The target is the HTH arsR-type domain-containing protein from Dictyobacter kobayashii.

Target sequence: MDASQIATLFSMLSDPTRLQVLHALLYAPTGELCVCDLAAGLGRDDTTISHQLRVLRQHKVVAMRKVGRVVYYRLVDEHIRQLLCMGQDHIQEEHVSGGTLDREVLQ

Starting binder, a 78-residue minibinder: QLRPIESRAEVTLEGKTYRLTLLYFPAFQAYFFHSDRPPNDEPPIQLGIRFDPERDRFLTRSEQRGRRWQVITLRILQ

Here is the predicted structure of the unmutated complex.
């Protein structure tokens, strides 16, 4: 296992805008969204969203599909979905199941 | 919360009314919707919705509709 590659993967999640893009894709009913829809919904400029998607695609976190002139993005595979879901579930579990004790242990 | 909140809503856009599932992401104050029953035989739509607090109105834009910002009426069902 290459620790550098895994560290790079997690670094993709550290940016607030990239995380917002990933969560929108996670819950997209069709499984994919284009730049225009992401920008509109997230309240960001198209250029900002396009840049984040380019970075995510370069690191194999999202994949693109062209339909005519429109480019759609989706999470690349189920592992990325599971990673996002586990992070979300962990935060909610800590909130529900007594996060004070867990917080003390981790600090 | 990172999980979106789902609501049923009607959106009026360019004189057409769509019944949709509205997804609201509280953590980053974002709105998306997906039309699950388009009028006639049109394909389902999926759009981002932006709220403009200065004018107290919702806006949308999509590749399919020419990328121009359009004012929409949003009504939560219930």
């Amino acid at each position: 296992m290459d620790a550098s590659q895994i560290a790079t993967l997690f670094s993709m999640l550290s940016d607030p805008t990239r995380l917002q893009v990933l969560h929108a894709l996670l819950y997209a009913p069709t499984g994919e969204l284009c730049v225009c829809d992401l920008a509109a919904g997230l309240g960001r400029d198209d250029t900002t969203i396009s840049h984040q998607l380019r970075v995510l695609r370069q690191h194999k976190v999202v994949a693109m599909r062209k339909v005519g002139r429109v480019v759609y993005y989706r999470l690349v595979d189920e592992h990325i979905r599971q990673l996002l879901c586990m992070g979300q579930d962990h935060i909610q579990e800590e909130h529900v199941s007594g996060g004070t004790l867990d917080r003390e242990v981790l600090q | 919360q990172l999980r979106p909140i789902e609501s049923r809503a009607e959106v009026t856009l360019e004189g057409k009314t769509y019944r949709l599932t509205l997804l609201y992401f509280p953590a980053f104050q974002a709105y998306f919707f997906h039309s699950d029953r388009p009028p006639n035989d049109e394909p389902p739509i999926q759009l981002g919705i932006r709220f403009d607090p200065e004018r107290d109105r919702f806006l949308t834009r999509s590749e399919q509709r020419g990328r121009r910002w359009q004012v929409i009426t949003l009504r939560i069902l219930q």

Structures and outcomes alike are computed: every verdict on binding here comes from a predicted interface, not from a measurement.

Trial 1 makes the mutation L2F. L2 sits in a loop near the start of the binder, where its greasy side chain rests against H23 and Q88 on two of the target's helices. The change leaves the prediction about level, so the running best stays as it is. F2 keeps both contacts and adds the target's I91. Both side chains are hydrophobic, which probably explains why one stands in for the other, and the extra contact brings no visible gain.

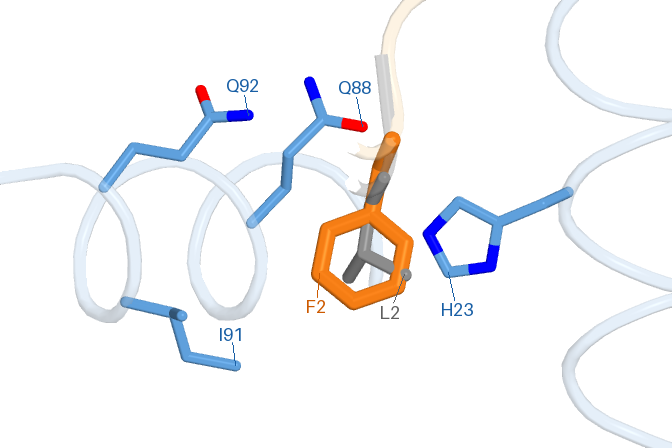
L2F on the binder, with the old side chain in gray, the new one in orange, and the target's H23, Q88, I91 and Q92 in blue. These views use one predicted model apiece and draw its polar contacts as dashes; only those that persist from model to model count as bonds in the text.

Trial 2 combines L2N with R50V. L2 has the contacts just described. R50, on a strand, uses its side chain to hydrogen-bond to the backbone of the target's A39 and R44, and it also lies against A40 and G43. The pair is a poorer predicted binder and is not kept. The model gives no dependable pose, so new contacts can't be read. Valine cannot make arginine's hydrogen bonds, and asparagine is polar where leucine was greasy; either loss could matter, and this trial can't separate them.

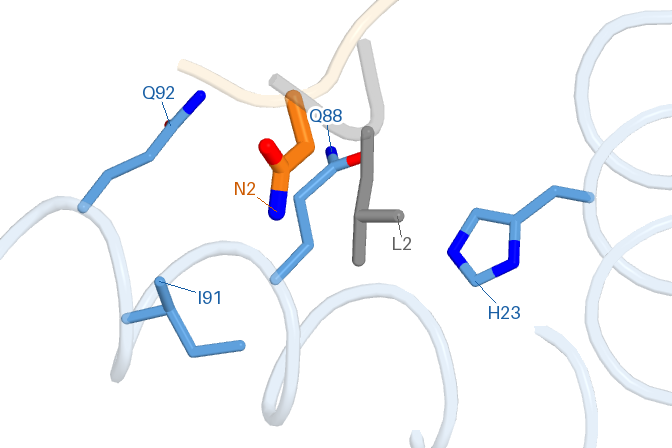
L2N, with the variant laid onto the earlier design's pose, beside the target's H23, Q88, I91 and Q92.

Trial 3 is R61K. R61 is a loop residue that touches the target's C36 and forms a salt bridge with D46, an acidic residue on a target helix. The variant is predicted to bind about as well as the running best, which does not change. K61 touches C36 and pairs with D46 just as the arginine did. Positive charge seems to be the feature that counts here, and both side chains carry it.

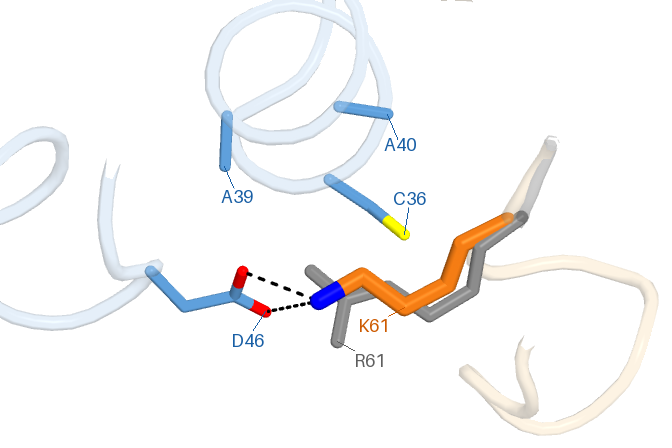
R61K, with the target's C36, A39, A40 and D46.

Trial 4 makes a similar swap nearby, R67K. R67 only grazes the target's C36 and D46. The outcome is again roughly even, and the running best stands. K67 still comes near D46 but no longer reaches C36. With the charge kept and so little contact to begin with, a small effect is unsurprising.

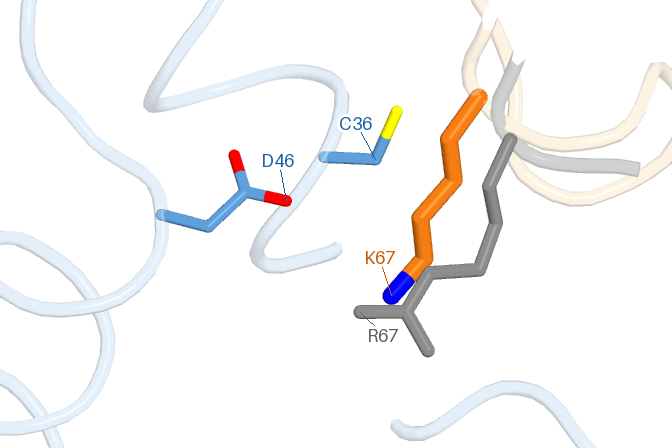
R67K, with the target's C36 and D46.

Trial 5 brings two mutations on the same binder strand, Y31R and H34F. Y31 has only a marginal contact with the target's G41, while H34 lies against P29, in a target loop. The double mutant is a far better predicted binder, and both changes are carried forward. R31 touches G41 as lightly as the tyrosine did. F34 now covers A28, P29 and L33, a hydrophobic patch that suits a phenylalanine better than a polar histidine. That makes H34F the likelier contributor, but the pose also shifts and the two mutations are never separated. In the new pose L23 leaves P29 for the target's Y27, and R37 lies close to the target's R65, a pairing of like charges.

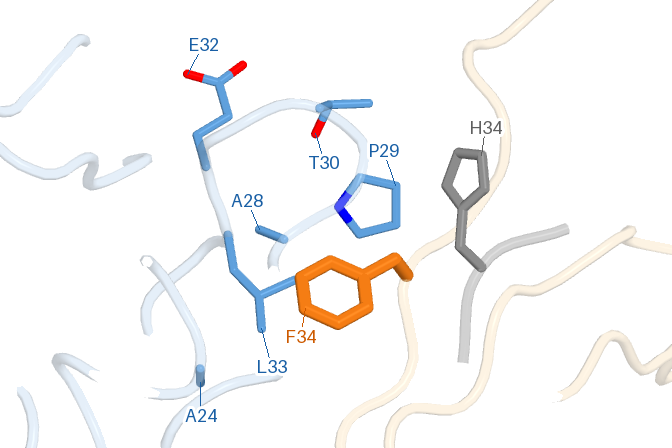
H34F, with the target's A24, A28, P29, T30, E32 and L33.

Trial 6 pairs F32A with L47T. F32 is on a strand, buried among the target's A24, L33, L38, G41 and L42. L47, on the next strand, offers a backbone hydrogen bond to the target's D37. The result is predicted to bind much more weakly and is dropped. No reliable pose comes back. Alanine is far too small to fill the space a phenylalanine occupies, which is a plausible cause, though L47T may share in the loss.

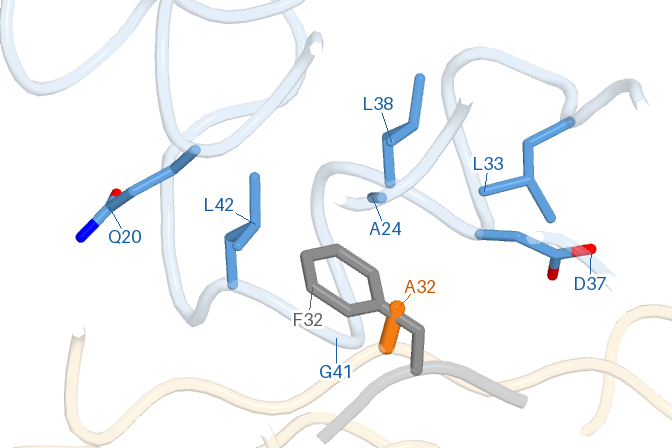
F32A, with the target's Q20, A24, L33, D37, L38, G41 and L42.

Trial 7 returns to position 50 with a single mutation, R50W. In the running best, R50 lies against the target's A40 and G43. Tryptophan underperforms in silico, and the arginine stays. W50 touches the same two residues, and the crowding of R37 against the target's R65 even disappears, so the contact list alone does not explain the drop. What tryptophan lacks, like the valine of trial 2, is arginine's positive charge, and that may be the cost.

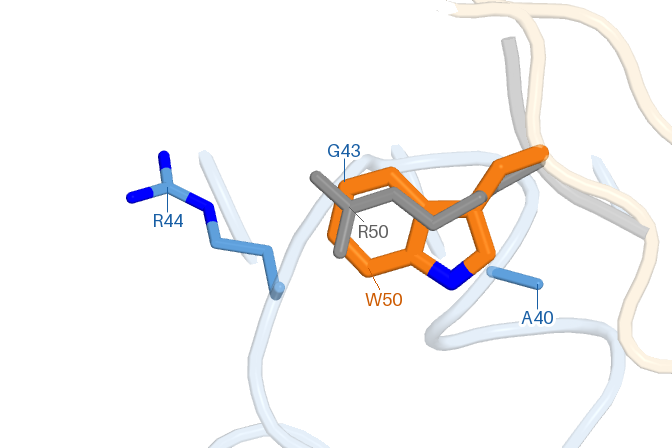
R50W, with the target's A40, G43 and R44.

Trial 8 joins L23E to R31Y, the second of which restores the starting residue at position 31. L23, on a strand, sits against the target's Y27, and R31 just brushes G41. This variant is a far poorer predicted binder, and neither mutation is kept. The model finds no pose it can stand behind. A glutamate puts a negative charge where a greasy side chain met an aromatic ring, a likely problem, but R31Y was changed at the same time.

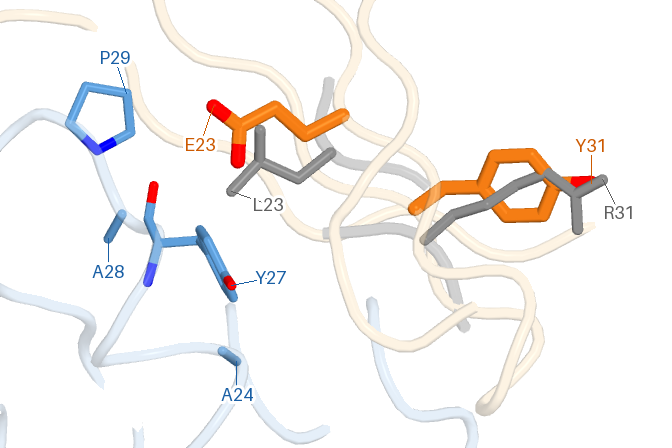
L23E and R31Y, with the target's A24, Y27, A28 and P29.

Trial 9 couples F28L with R31L. F28, in a loop, lies against the target's Q20 and H23, while R31 has its usual faint contact with G41. Predicted binding falls sharply, and the running best is unchanged. Again there is no trustworthy pose to inspect. Leucine is greasy but has no aromatic ring to set against H23, which may be part of the reason; the share owed to R31L is unknown.

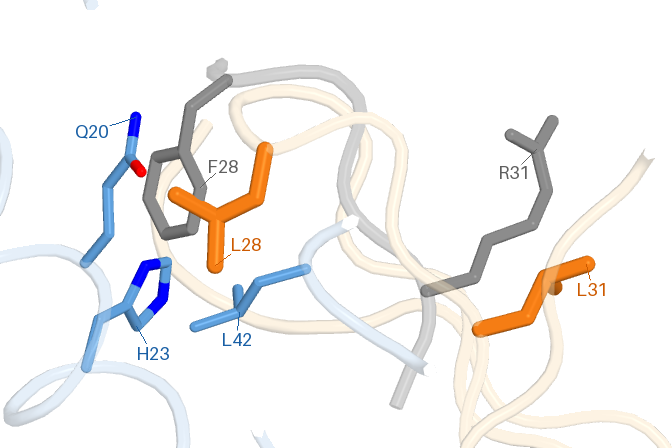
F28L and R31L, with the target's Q20, H23 and L42.

Trial 10 makes F25G and Q46F together. F25 is a strand residue touching the target's H23, A24 and Y27. Q46, on another strand, lies against C34, C36 and V70. The pair fares far worse in the prediction and goes no further. The pose is too uncertain to show what replaced the old contacts. Glycine has no side chain, so everything F25's ring supplied must be gone, although Q46F could also do harm.

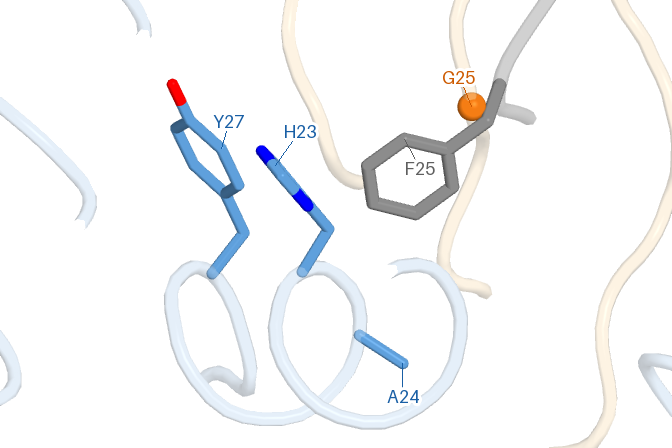
F25G, with the variant laid onto the earlier design's pose, beside the target's H23, A24 and Y27.

Trial 11 combines F28Y and Q29E. F28 still touches the target's Q20 and H23; its neighbor Q29 has no steady contact with the target. The variant outperforms the running best in silico, and both mutations are carried forward. Y28 keeps its contact with Q20 and now hydrogen-bonds to H23, which tyrosine's hydroxyl makes possible while its ring is retained. Elsewhere, L2 gains a contact with Q92 and R3 a hydrogen bond to Y27. E29 still meets nothing on the target, so its part in the gain is unclear.

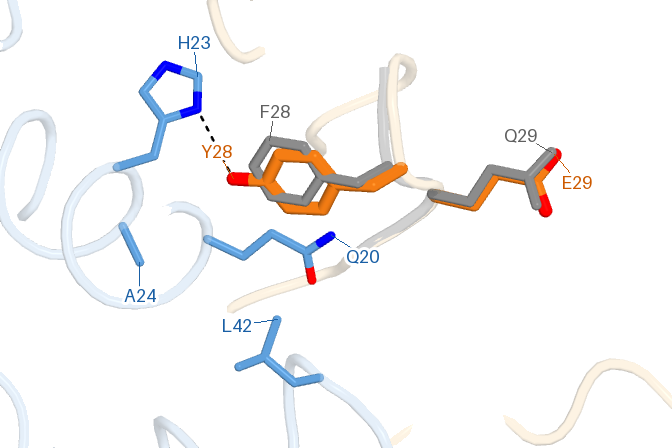
F28Y and Q29E, with the target's Q20, H23, A24 and L42.

Trial 12 changes two neighbors on one strand, L23V and F25M. L23 rests on the target's Y27, and F25 on H23, A24 and Y27. Together they make a poorer predicted binder, and the originals stay. M25 touches the same three residues as the phenylalanine, but V23 meets P29 instead of Y27. The pose shifts too, and L2 and R3 lose the contacts they gained in trial 11. A shorter side chain at 23 and the missing aromatic ring at 25 are both reasonable suspects.

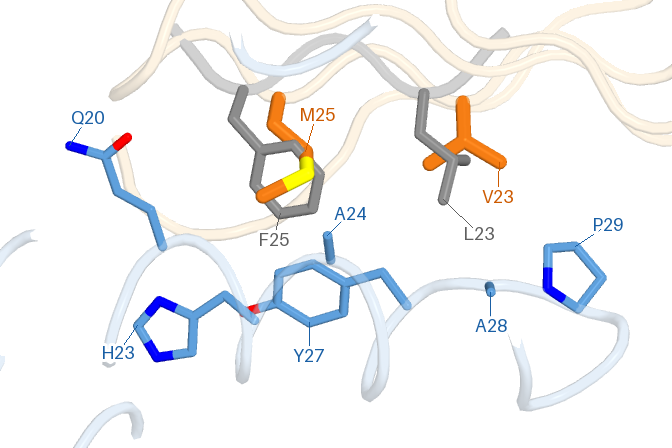
L23V and F25M, with the target's Q20, H23, A24, Y27, A28 and P29.

Trial 13 sets Y28W beside R31N. Y28 touches the target's Q20 and hydrogen-bonds to H23; R31 barely meets G41. The variant is predicted to bind much more weakly, so the tyrosine and arginine remain. W28 gains ground on paper, lying against Q20, H23 and L42, but the hydrogen bond to H23 is gone and the pose moves. Tryptophan's greater bulk may fit poorly here. N31 touches G41 as faintly as before, though its effect isn't isolated.

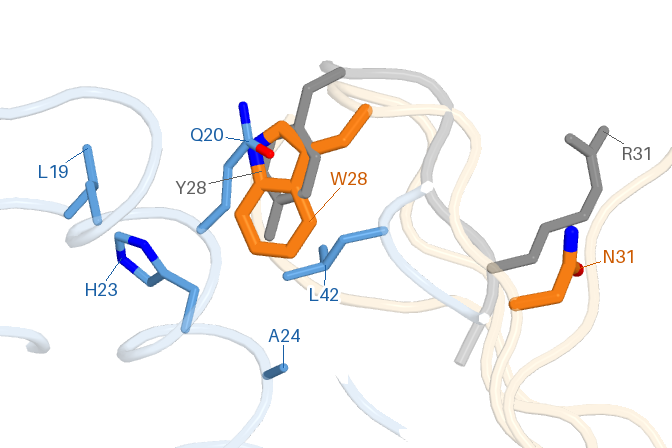
Y28W and R31N, with the target's L19, Q20, H23, A24 and L42.

Trial 14 pairs A30I with P39T. A30 is a small strand residue that just reaches the target's G41 and L42, and P39 is a loop residue resting on Y72. This pair is a far poorer predicted binder and is set aside. No firm pose emerges. Isoleucine is much bulkier than alanine and could crowd a tight spot, while threonine may lose the proline's contact with Y72; the trial does not say which matters more.

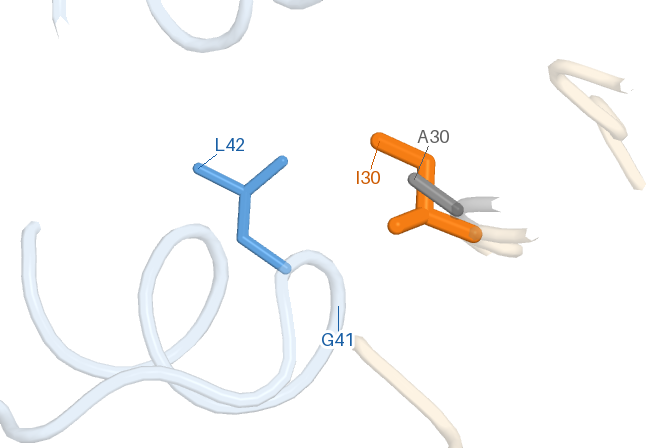
A30I, with the target's G41 and L42.

Trial 15 is a single mutation, S62V. S62 lies in a loop and scarcely meets the target's C36. Valine there underperforms in silico, and the serine is retained. V62 has no lasting contact with the target. Elsewhere Q46 gains a contact with C34 and R61 a salt bridge with D46, which would look helpful on their own. The contacts therefore do not explain this result.

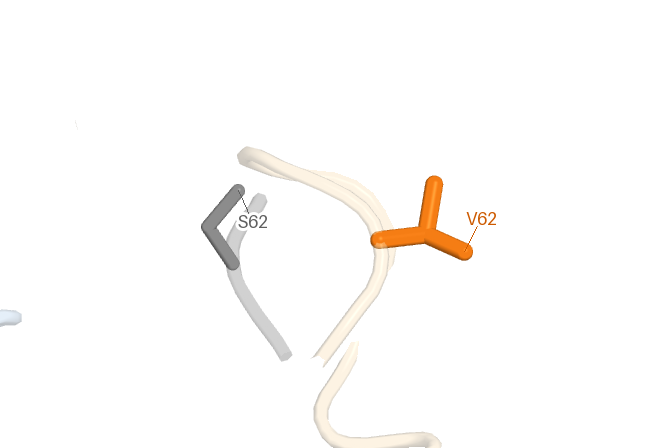
S62V, with the old binder laid onto the new pose; no target residue is close enough to be drawn.

Trial 16 makes R3S and T21S. R3, a loop residue, hydrogen-bonds to the target's Y27 and forms a salt bridge with D89. T21, on a strand, touches P29. The prediction hardly moves, and the running best is kept. S3 hydrogen-bonds to Y27 and Q88 but, being uncharged, gives up the salt bridge, while S21 loses its contact. The new hydrogen bond may offset part of that loss, and the pose also shifts.

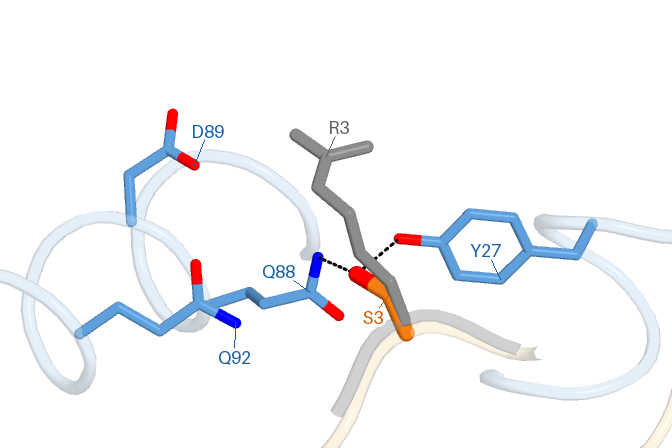
R3S, with the target's Y27, Q88, D89 and Q92.

Trial 17 is F32E, alone. F32 still fills the space between the target's A24, L33, L38, G41 and L42. The glutamate variant is a far poorer predicted binder, and the phenylalanine stays. E32 touches only L33 and G41. A charged side chain is a poor match for such hydrophobic surroundings, and because nothing else was mutated, the drop belongs to this position.

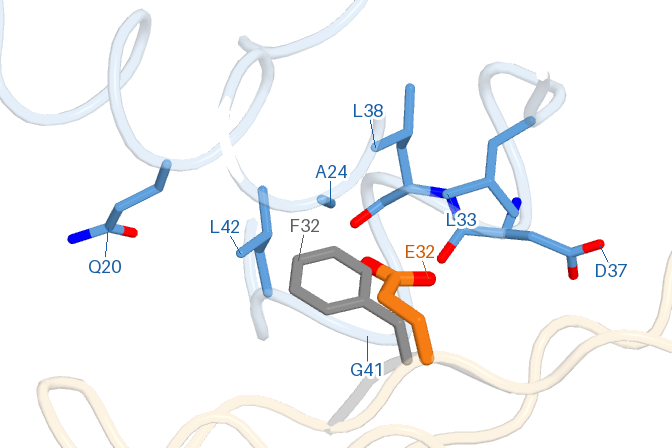
F32E, with the target's Q20, A24, L33, D37, L38, G41 and L42.

Trial 18 is L20G. L20 sits on a strand and has no steady contact with the target. The variant is predicted to bind more tightly than the running best, and the glycine is carried forward. G20 doesn't touch the target either. Elsewhere A30 now meets L42 and Q46 hydrogen-bonds to T30, while L2 loses Q92 and T21 loses P29. Much the same rearrangement appeared in trials 13 and 16 without any gain, so the contacts leave this improvement unexplained.

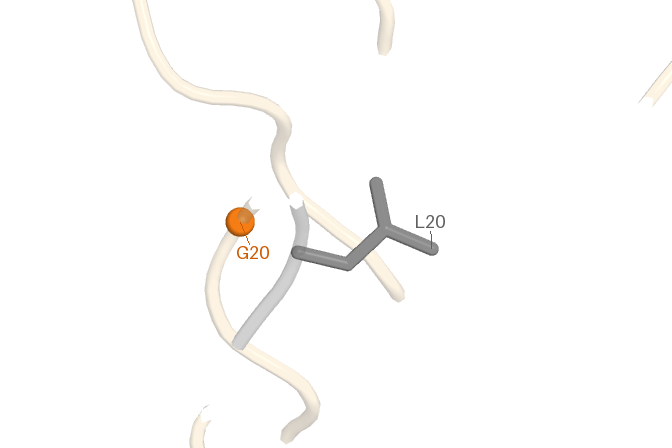
L20G, with the old binder laid onto the new pose; no target residue is close enough to be drawn.

Trial 19 joins L2K to L23E. L2 touches the target's Q88, and L23 touches Y27. The pair is predicted to bind far more weakly, and both leucines remain. The model offers no convincing pose. Each mutation replaces a greasy side chain with a charged one, a likely handicap, but their shares can't be told apart.

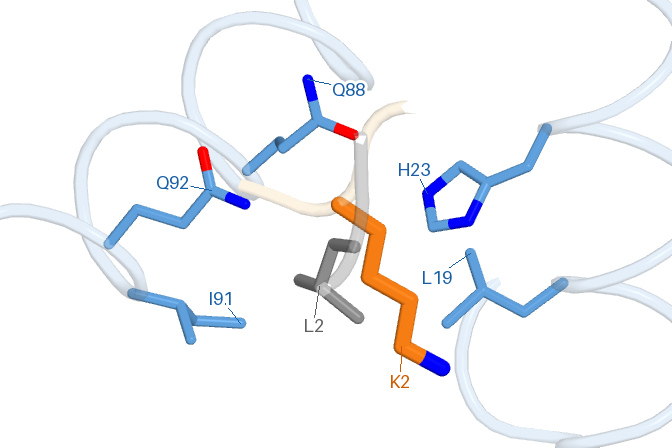
L2K, with the variant laid onto the earlier design's pose, beside the target's L19, H23, Q88, I91 and Q92.

The best design overall is the one from trial 18, which carries L20G, F28Y, Q29E, Y31R and H34F and is a far better predicted binder than the start.

Final binder: QLRPIESRAEVTLEGKTYRGTLLYFPAYEARFFFSDRPPNDEPPIQLGIRFDPERDRFLTRSEQRGRRWQVITLRILQ

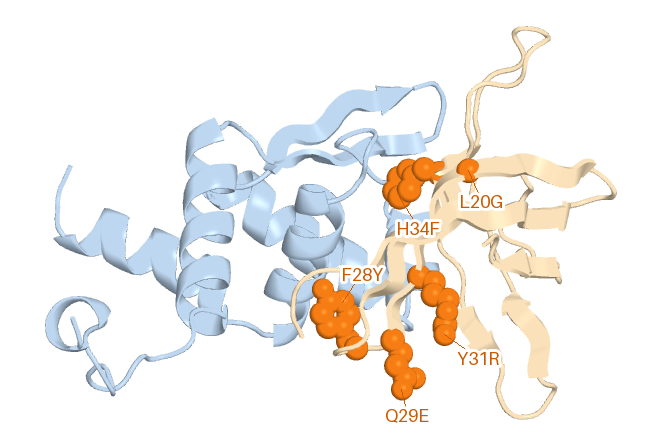
The whole final complex, with the target in pale blue, the binder in pale orange, and the side chains that differ from the start as orange spheres.

What the predictions favor for this target is a greasy, largely aromatic center with charged and polar contacts around it. Position 32 has the clearest case: phenylalanine fills a hydrophobic pocket lined by the target's A24, L33, L38, G41 and L42, and glutamate alone is enough to spoil it. Phenylalanine also looks right at 25, against H23, A24 and Y27, and leucine at 23, against Y27, although every replacement there came with a second mutation. Phenylalanine at 34, over A28, P29 and L33, arrived with the largest gain, but in company with Y31R.

Position 28 favors tyrosine, while leucine and tryptophan both appeared in much weaker pairs. Position 30 probably needs to stay small, since isoleucine failed there, though alongside P39T. At position 2, leucine and phenylalanine are interchangeable, whereas asparagine and lysine turned up only in losing pairs.

Around this center, position 50 favors arginine, whose side chain hydrogen-bonds to the target's backbone in the final model; tryptophan alone was worse. Position 61 wants a positive charge facing D46, and arginine or lysine will do. Position 3 is more forgiving, as serine was tolerated there together with T21S.

The changes to avoid are negative charge or lost bulk in the hydrophobic center, and added bulk where the fit is close. Contact lists also have limits: S62V and L20G both shifted the prediction for reasons the contacts do not show.